Mutating a nanobody against formylmethionine deformylase

The target is formylmethionine deformylase from Coriobacteriia: MIREIITDEEILSKPCDAATAADAAIADDLVETLLASDEAVCLAANQIGETKRIVAYLNEAGRPQVMYNPRVTQKLKPYTAVEACLSRDEPTAVTRYDWVRVSYEVLVDGELVERKKKIEGNAAQAVQHMIDHCEGILV

The starting design is a nanobody: QVQLQESGGGLVQPGGSLRLSCAASGSIFSIRFAGWYRQAPGKQREPVAISLNEDITKYAEPVKGRFTISRDNAQNKVYLQMNSLKPEDTAVYYCWLILRLQSFASWGQGTQVTVSS

A model of the two together, with the target as the first chain:
Amino acid sequence: MIREIITDEEILSKPCDAATAADAAIADDLVETLLASDEAVCLAANQIGETKRIVAYLNEAGRPQVMYNPRVTQKLKPYTAVEACLSRDEPTAVTRYDWVRVSYEVLVDGELVERKKKIEGNAAQAVQHMIDHCEGILV
Amino acid sequence: QVQLQESGGGLVQPGGSLRLSCAASGSIFSIRFAGWYRQAPGKQREPVAISLNEDITKYAEPVKGRFTISRDNAQNKVYLQMNSLKPEDTAVYYCWLILRLQSFASWGQGTQVTVSS
């Protein structure tokens, strides 16, 4: 289901709960909402009103990738970034890392399975942006 | 990909003026947000000015009343008018833009401003 984008800072500032395999319907709505957007390249579940640690982003091929419970485990090459998102009307200045290692989970046959990935560049920025949403950081 | 080029930097005496320009190329989308940062030697990059639209601007406290950000949306250009320059304004100045249909800023390469007698 395509969901409305939340702008309520009280909801967006709450640290999100760990996601489980039972949250797959939230992940499906997140992907549909992301694909329906002309402007977003990434979306966190709290931006559709669900305080769960689920994020989606478009890879270089334009295909959606879903991460459950993502966290950065390693980071290198800091830089200043300026970012906009659909939930906010002003851009935000943040420190980002051009290279990250991310630990996360994917849904496989009804179960969450751990994955680790080295991510660079625009995708690394997108993942870090969405992890901030999971932490309740207004970005 | 959008490419940004700053120009208008240089050496100027205290009390002088400079006008920085930033031109976006390789994009057909209009400017959504624009701004300027600066980085002095040995310091972290810091905000200078932001344009949220043609009407709303914000400035860092050290430059209020002396610097003016402006934009030309039709030409995808951004300007920083810097008046009453001080030695403390010496830095590399970077423009950034977020264009319509973009989430993350594109950055220029920087232009040096040196205020010295």
């Amino acid at each position: 289901m395509i969901r409305e984008i939340i702008t309520d800072e009280e909801i967006l500032s709450k640290p999100c709960d760990a996601a489980t395999a039972a949250d797959a319907a939230i992940a499906d709505d997140l992907v549909e909402t992301l694909l329906a957007s002309d402007e977003a390249v990434c979306l966190a579940a709290n931006q559709i009103g669900e305080t769960k640690r689920i994020v989606a982003y478009l890879n270089e091929a334009g295909r959606p990738q879903v991460m459950y419970n993502p966290r950065v485990t390693q980071k290198l090459k800091p830089y200043t970034a300026v970012e906009a998102c659909l939930s906010r009307d002003e851009p935000t200045a943040v420190t980002r890392y051009d290279w990250v290692r991310v630990s996360y989970e994917v849904l496989v046959d009804g179960e969450l399975v751990e994955r680790k990935k080295k991510i660079e560049g625009n995708a690394a920025q997108a993942v870090q942006h969405m992890i901030d949403h999971c932490e309740g950081i207004l970005v | 990909q959008v490419q940004l080029q700053e120009s208008g930097g240089g050496l100027v005496q205290p009390g002088g003026s400079l006008r920085l320009s930033c031109a976006a190329s390789g994009s057909i989308f209009s400017i959504r947000f624009a701004g300027w940062y600066r980085q002095a030697p040995g310091k972290q990059r810091e905000p200078v000015a932001i344009s949220l639209n043609e009407d709303i601007t914000k400035y860092a406290e050290p430059v209020k009343g002396r610097f003016t950000i402006s934009r030309d949306n039709a030409q995808n250009k951004v300007y920083l008018q810097m008046n009453s320059l001080k030695p403390e304004d010496t830095a590399v100045y970077y423009c950034w833009l977020i264009l319509r249909l973009q989430s993350f800023a594109s950055w220029g390469q920087g232009t040096q401003v040196t205020v010295s007698s």

Residues are numbered sequentially along each chain. All structures and effects here are model predictions, and real binding may differ.

The binder's CDR3 lies along the target strand from Val82 to Ala84, hydrogen bonding backbone to backbone through Ser103 and Ala105. Binder Phe33, Ile50 and Leu52 gather around target Pro91, and binder Lys58 pairs with target Glu90. Each candidate is built on the template, the best design so far, and compared with it.

1. The predicted affinity of the leucine 101 to arginine variant comes out ahead of the template. Leu101 in CDR3 packs against target Asp38 and Glu39, whereas arginine only grazes Glu39. No salt bridge appears, though a positive charge may suit this acidic loop. The mutation is carried forward.

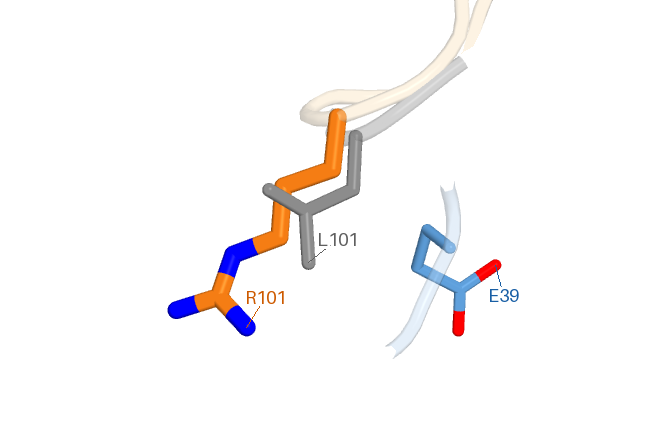
Leucine 101 to arginine near target Glu39, with the old side chain gray, the new one orange and target residues blue. Only one of the repeated predictions is pictured each time, with dashes for its possible hydrogen bonds; the text goes by what most predictions agree on, which may be fewer bonds.

2. Phenylalanine 33 to lysine is predicted to weaken binding greatly. The CDR1 ring rests on target Ala84 and Pro91, and with lysine the model cannot place the binder reliably. A flexible, charged chain is probably a poor cover for this nonpolar patch.

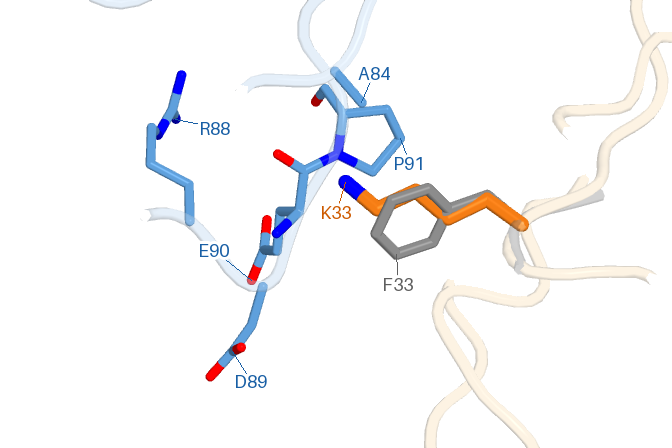
Phenylalanine 33 to lysine, with target Ala84, Glu90 and Pro91.

3. Where phenylalanine 29 to threonine, arginine 32 to lysine and serine 103 to glutamine are made together, modelled affinity climbs. Position 29 has no lasting target contact either way. Arg32 only brushes the target, while Lys32 forms a salt bridge with target Glu39. Gln103 keeps serine's backbone bond to target Ala84, packs against Val41 and adds hydrogen bonds to the backbone of Val41, Cys42 and Ala84. The credit cannot be divided, and all three mutations enter the template.

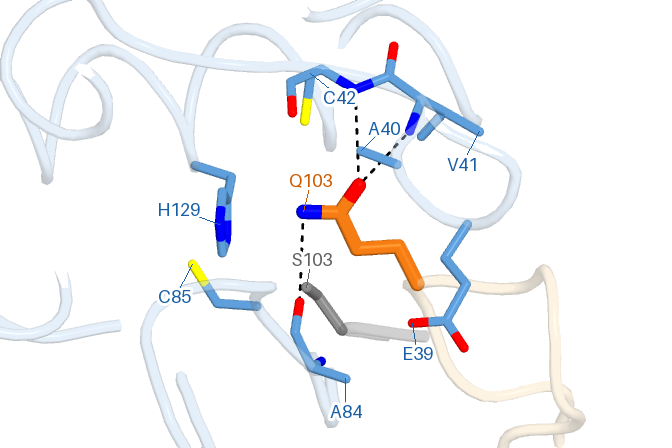
Serine 103 to glutamine, with target Val41, Cys42 and Ala84.

4. Phenylalanine 33 to glutamine, leucine 52 to tyrosine and arginine 101 back to leucine together place the candidate far below the template in predicted binding. In the template, Phe33 and Leu52 both meet target Pro91, and Arg101 lies against Asp38. The variant has no dependable pose, so no single mutation can be blamed.

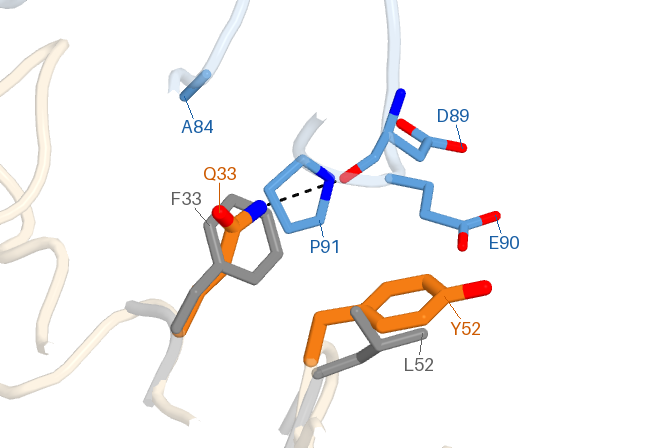
Phenylalanine 33 to glutamine and leucine 52 to tyrosine, with target Ala84, Glu90 and Pro91.

5. Under phenylalanine 33 to serine, predicted binding is much worse. Serine loses target Ala84 and hardly reaches Pro91. Binder Ile98 now packs on that proline, but apparently cannot stand in for the ring.

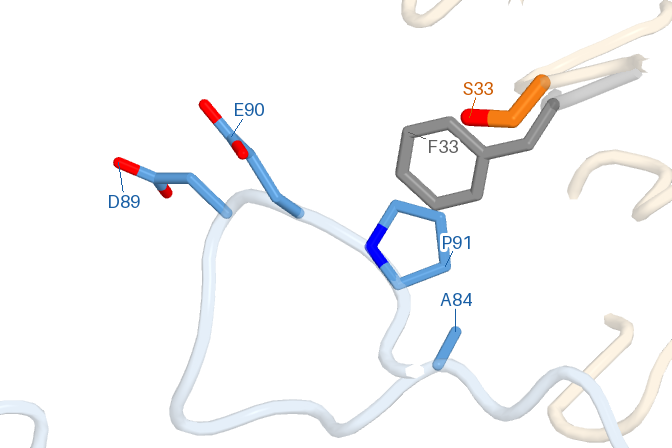
Phenylalanine 33 to serine, with target Ala84 and Pro91.

6. The computed affinity of the phenylalanine 33 to alanine variant comes out far behind. Alanine also just skims target Pro91, which gains binder Ile98 but loses Ile50. Since a small nonpolar residue fares poorly too, the missing bulk seems to matter more than serine's polarity.

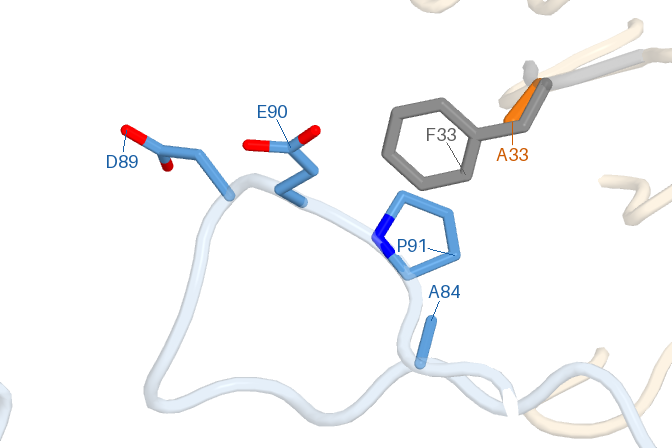
Phenylalanine 33 to alanine, with target Ala84 and Pro91.

7. Glutamine 103 to isoleucine is predicted to weaken binding sharply. The backbone bond to target Ala84 survives, but the side chain's hydrogen bonds and Val41 packing go. Binder Lys32 loses its salt bridge and Trp107 leaves target Thr80, while Phe33 picks up Asp89 and Glu90. A branched, nonpolar residue may fit badly among these backbone groups.

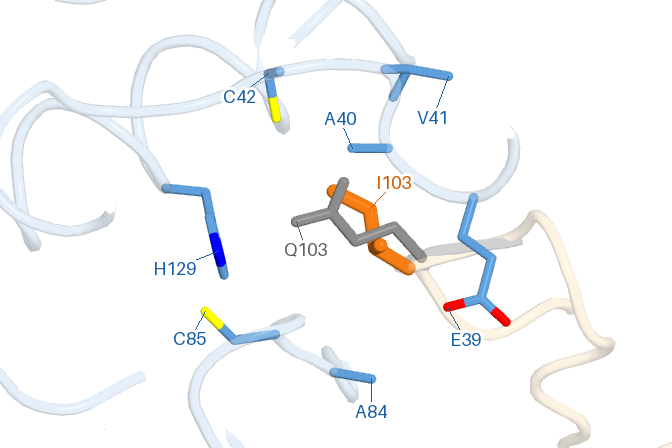
Glutamine 103 to isoleucine, with target Val41, Cys42 and Ala84.

8. Where lysine 58 becomes leucine, expected affinity slips. The CDR2 salt bridge to target Glu90 disappears, leucine finds no regular partner, and binder Ile50 comes off Pro91. The charge pair probably helps hold this edge of the interface.

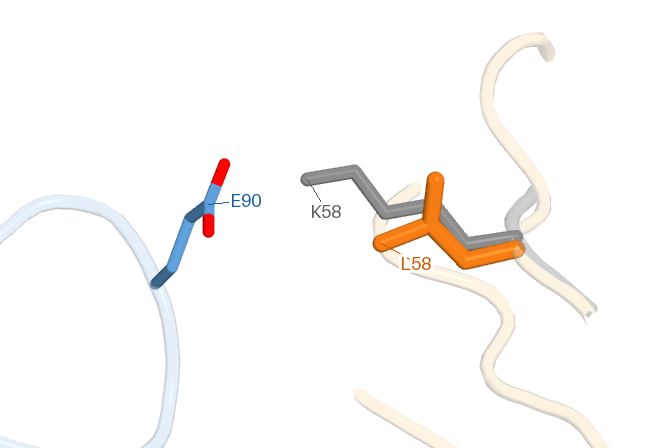
Lysine 58 to leucine, with target Glu90.

9. Glutamine 103 to threonine falls below the template in predicted binding. Like isoleucine, threonine keeps only the backbone bond to target Ala84. Both branch close to the main chain, which may be awkward here, and the hydroxyl may be why threonine costs less.

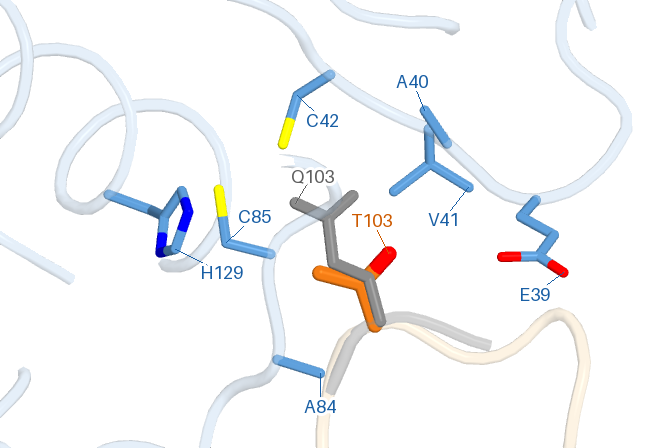
Glutamine 103 to threonine, with target Val41, Cys42 and Ala84.

10. Under phenylalanine 33 to histidine, modelled binding is worse. Histidine still packs on target Pro91 but gives up Ala84. Binder Ile98 gains Pro91 and Gln103 packs on Ala84, while Tyr37 leaves Thr80. The penalty is milder than with lysine, serine or alanine, suggesting that a flat ring does part of the job even when smaller and more polar.

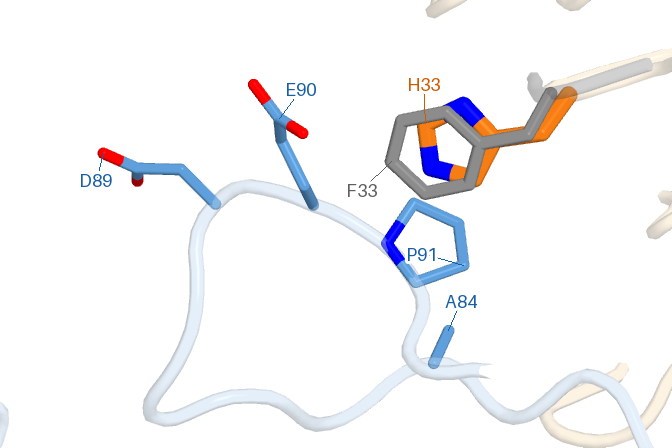
Phenylalanine 33 to histidine, with target Ala84 and Pro91.

11. With phenylalanine 33 to leucine, isoleucine 50 to threonine and alanine 105 to asparagine, predicted affinity comes out far behind. The first two alter residues that cover target Pro91, and the third enlarges one that sits against Val82. No trustworthy pose emerges, and the three effects cannot be separated.

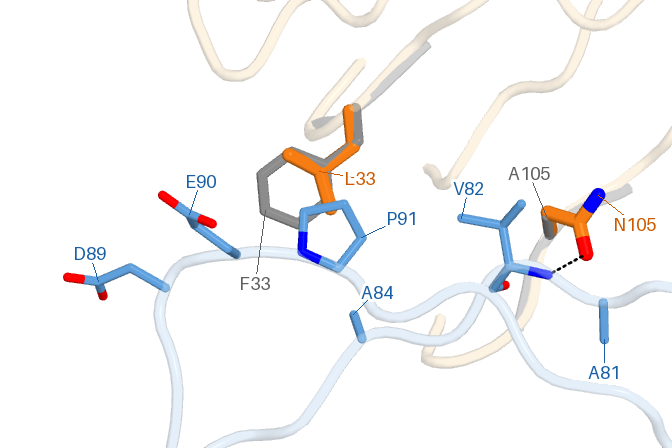
Phenylalanine 33 to leucine and alanine 105 to asparagine, with target Val82, Ala84 and Pro91.

12. Leucine 52 to proline is predicted to weaken binding. Leucine leans on target Glu90 and Pro91, whereas proline keeps no consistent contact. It likely lacks the reach, and may also strain the CDR2 backbone.

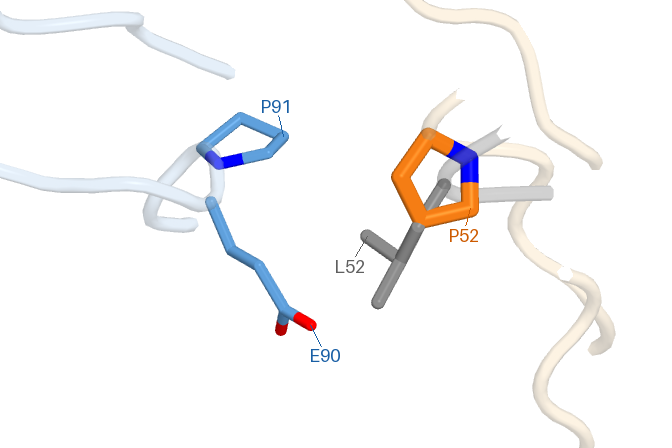
Leucine 52 to proline, with target Glu90 and Pro91.

13. Where isoleucine 98 becomes threonine, computed affinity drops steeply. Ile98 in CDR3 lies across target Val82, Glu83 and Ala84, and threonine holds none of them. The binder's Lys32 salt bridge and Trp107 contact with Thr80 also go, while Phe33 gains Asp89 and Glu90. Threonine is similarly branched, so the loss of nonpolar bulk is the likely cause.

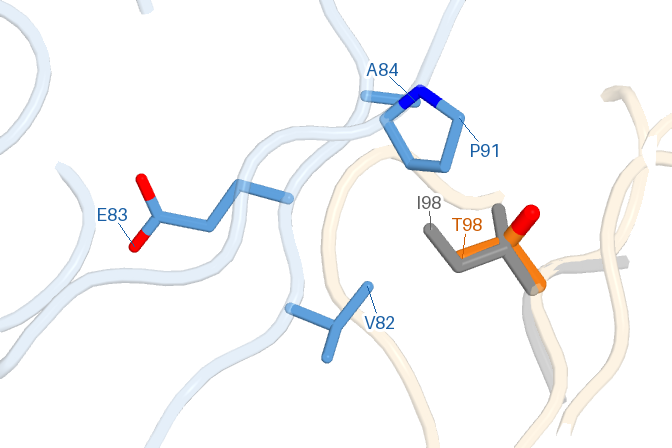
Isoleucine 98 to threonine, with target Val82, Glu83 and Ala84.

14. Phenylalanine 104 to alanine lands below the template in predicted binding. The ring sits among target Val41, Glu83 and the helix residues Gln125, Ala126 and His129, of which alanine retains just Gln125. Binder Gln103 trades its hydrogen bonds to Val41 and Cys42 for one to Gln125 and packing on Cys42 and His129, seemingly without making up for the ring.

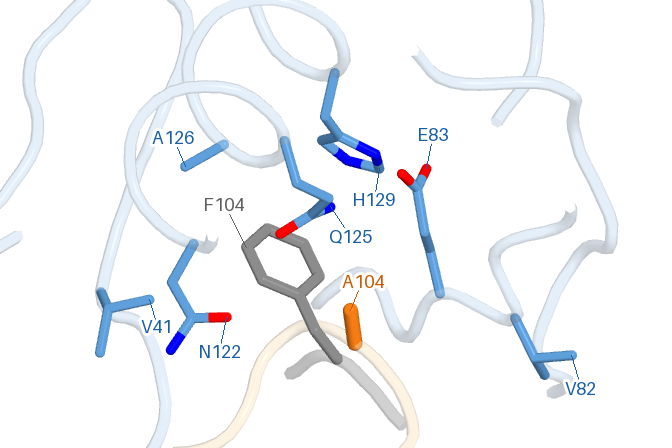
Phenylalanine 104 to alanine, with target Val41, Glu83, Gln125, Ala126 and His129.

15. Under glutamine 103 to aspartate, predicted binding is better. Aspartate keeps the Val41 packing and the backbone bond to target Ala84, but not glutamine's other hydrogen bonds. Binder Trp96 and Ile98 gain target Pro91, and Lys58 adds packing on Glu90. The Lys32 salt bridge and the Trp107 contact with Thr80 are lost, as with isoleucine here, so neither looks essential. The added packing may help, but the contacts do not fully explain the gain. The mutation is kept.

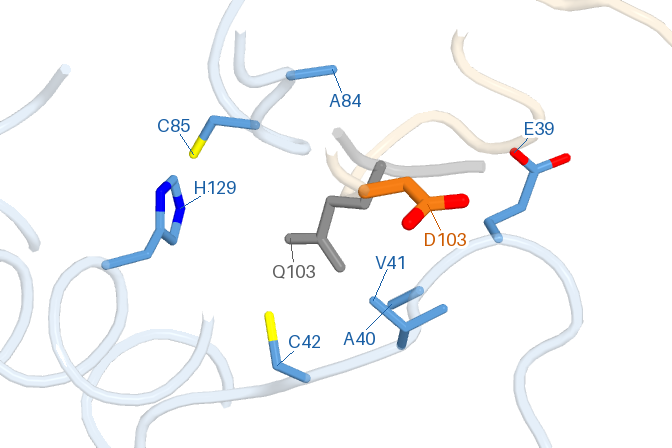
Glutamine 103 to aspartate, with target Val41, Cys42 and Ala84.

Candidate 15 is the best design, carrying Thr29, Lys32, Arg101 and Asp103: QVQLQESGGGLVQPGGSLRLSCAASGSITSIKFAGWYRQAPGKQREPVAISLNEDITKYAEPVKGRFTISRDNAQNKVYLQMNSLKPEDTAVYYCWLILRRQDFASWGQGTQVTVSS

It is predicted to bind far better than the start, with a confidently modelled interface. Binder Arg100, Arg101 and Gln102 lie along the target's Glu39 to Val41 loop, and the latter two also hydrogen bond to Cys85 or Leu86.

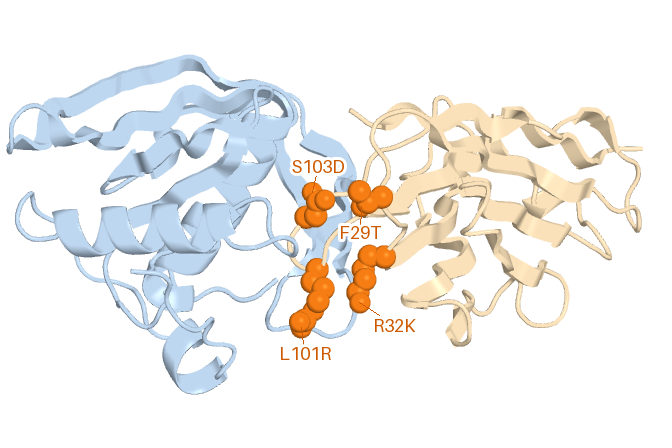
The final complex, with the target pale blue, the binder pale orange and side chains that differ from the start as orange spheres.

The predictions favor a binder that pairs its CDR3 backbone with target Val82 and Ala84 and covers the nearby nonpolar surface. That means phenylalanine at binder position 33 over Ala84 and Pro91, isoleucine at 98 along the strand, leucine at 52 beside Glu90, and phenylalanine at 104 against the helix. Around this core they favor lysine at 58 for Glu90, arginine at 101 by the acidic loop, and aspartate or, less so, glutamine at 103 against Val41. They disfavor small or charged residues at 33, shrinking 98 or 104, proline at 52, removing the charge at 58, and isoleucine or threonine at 103.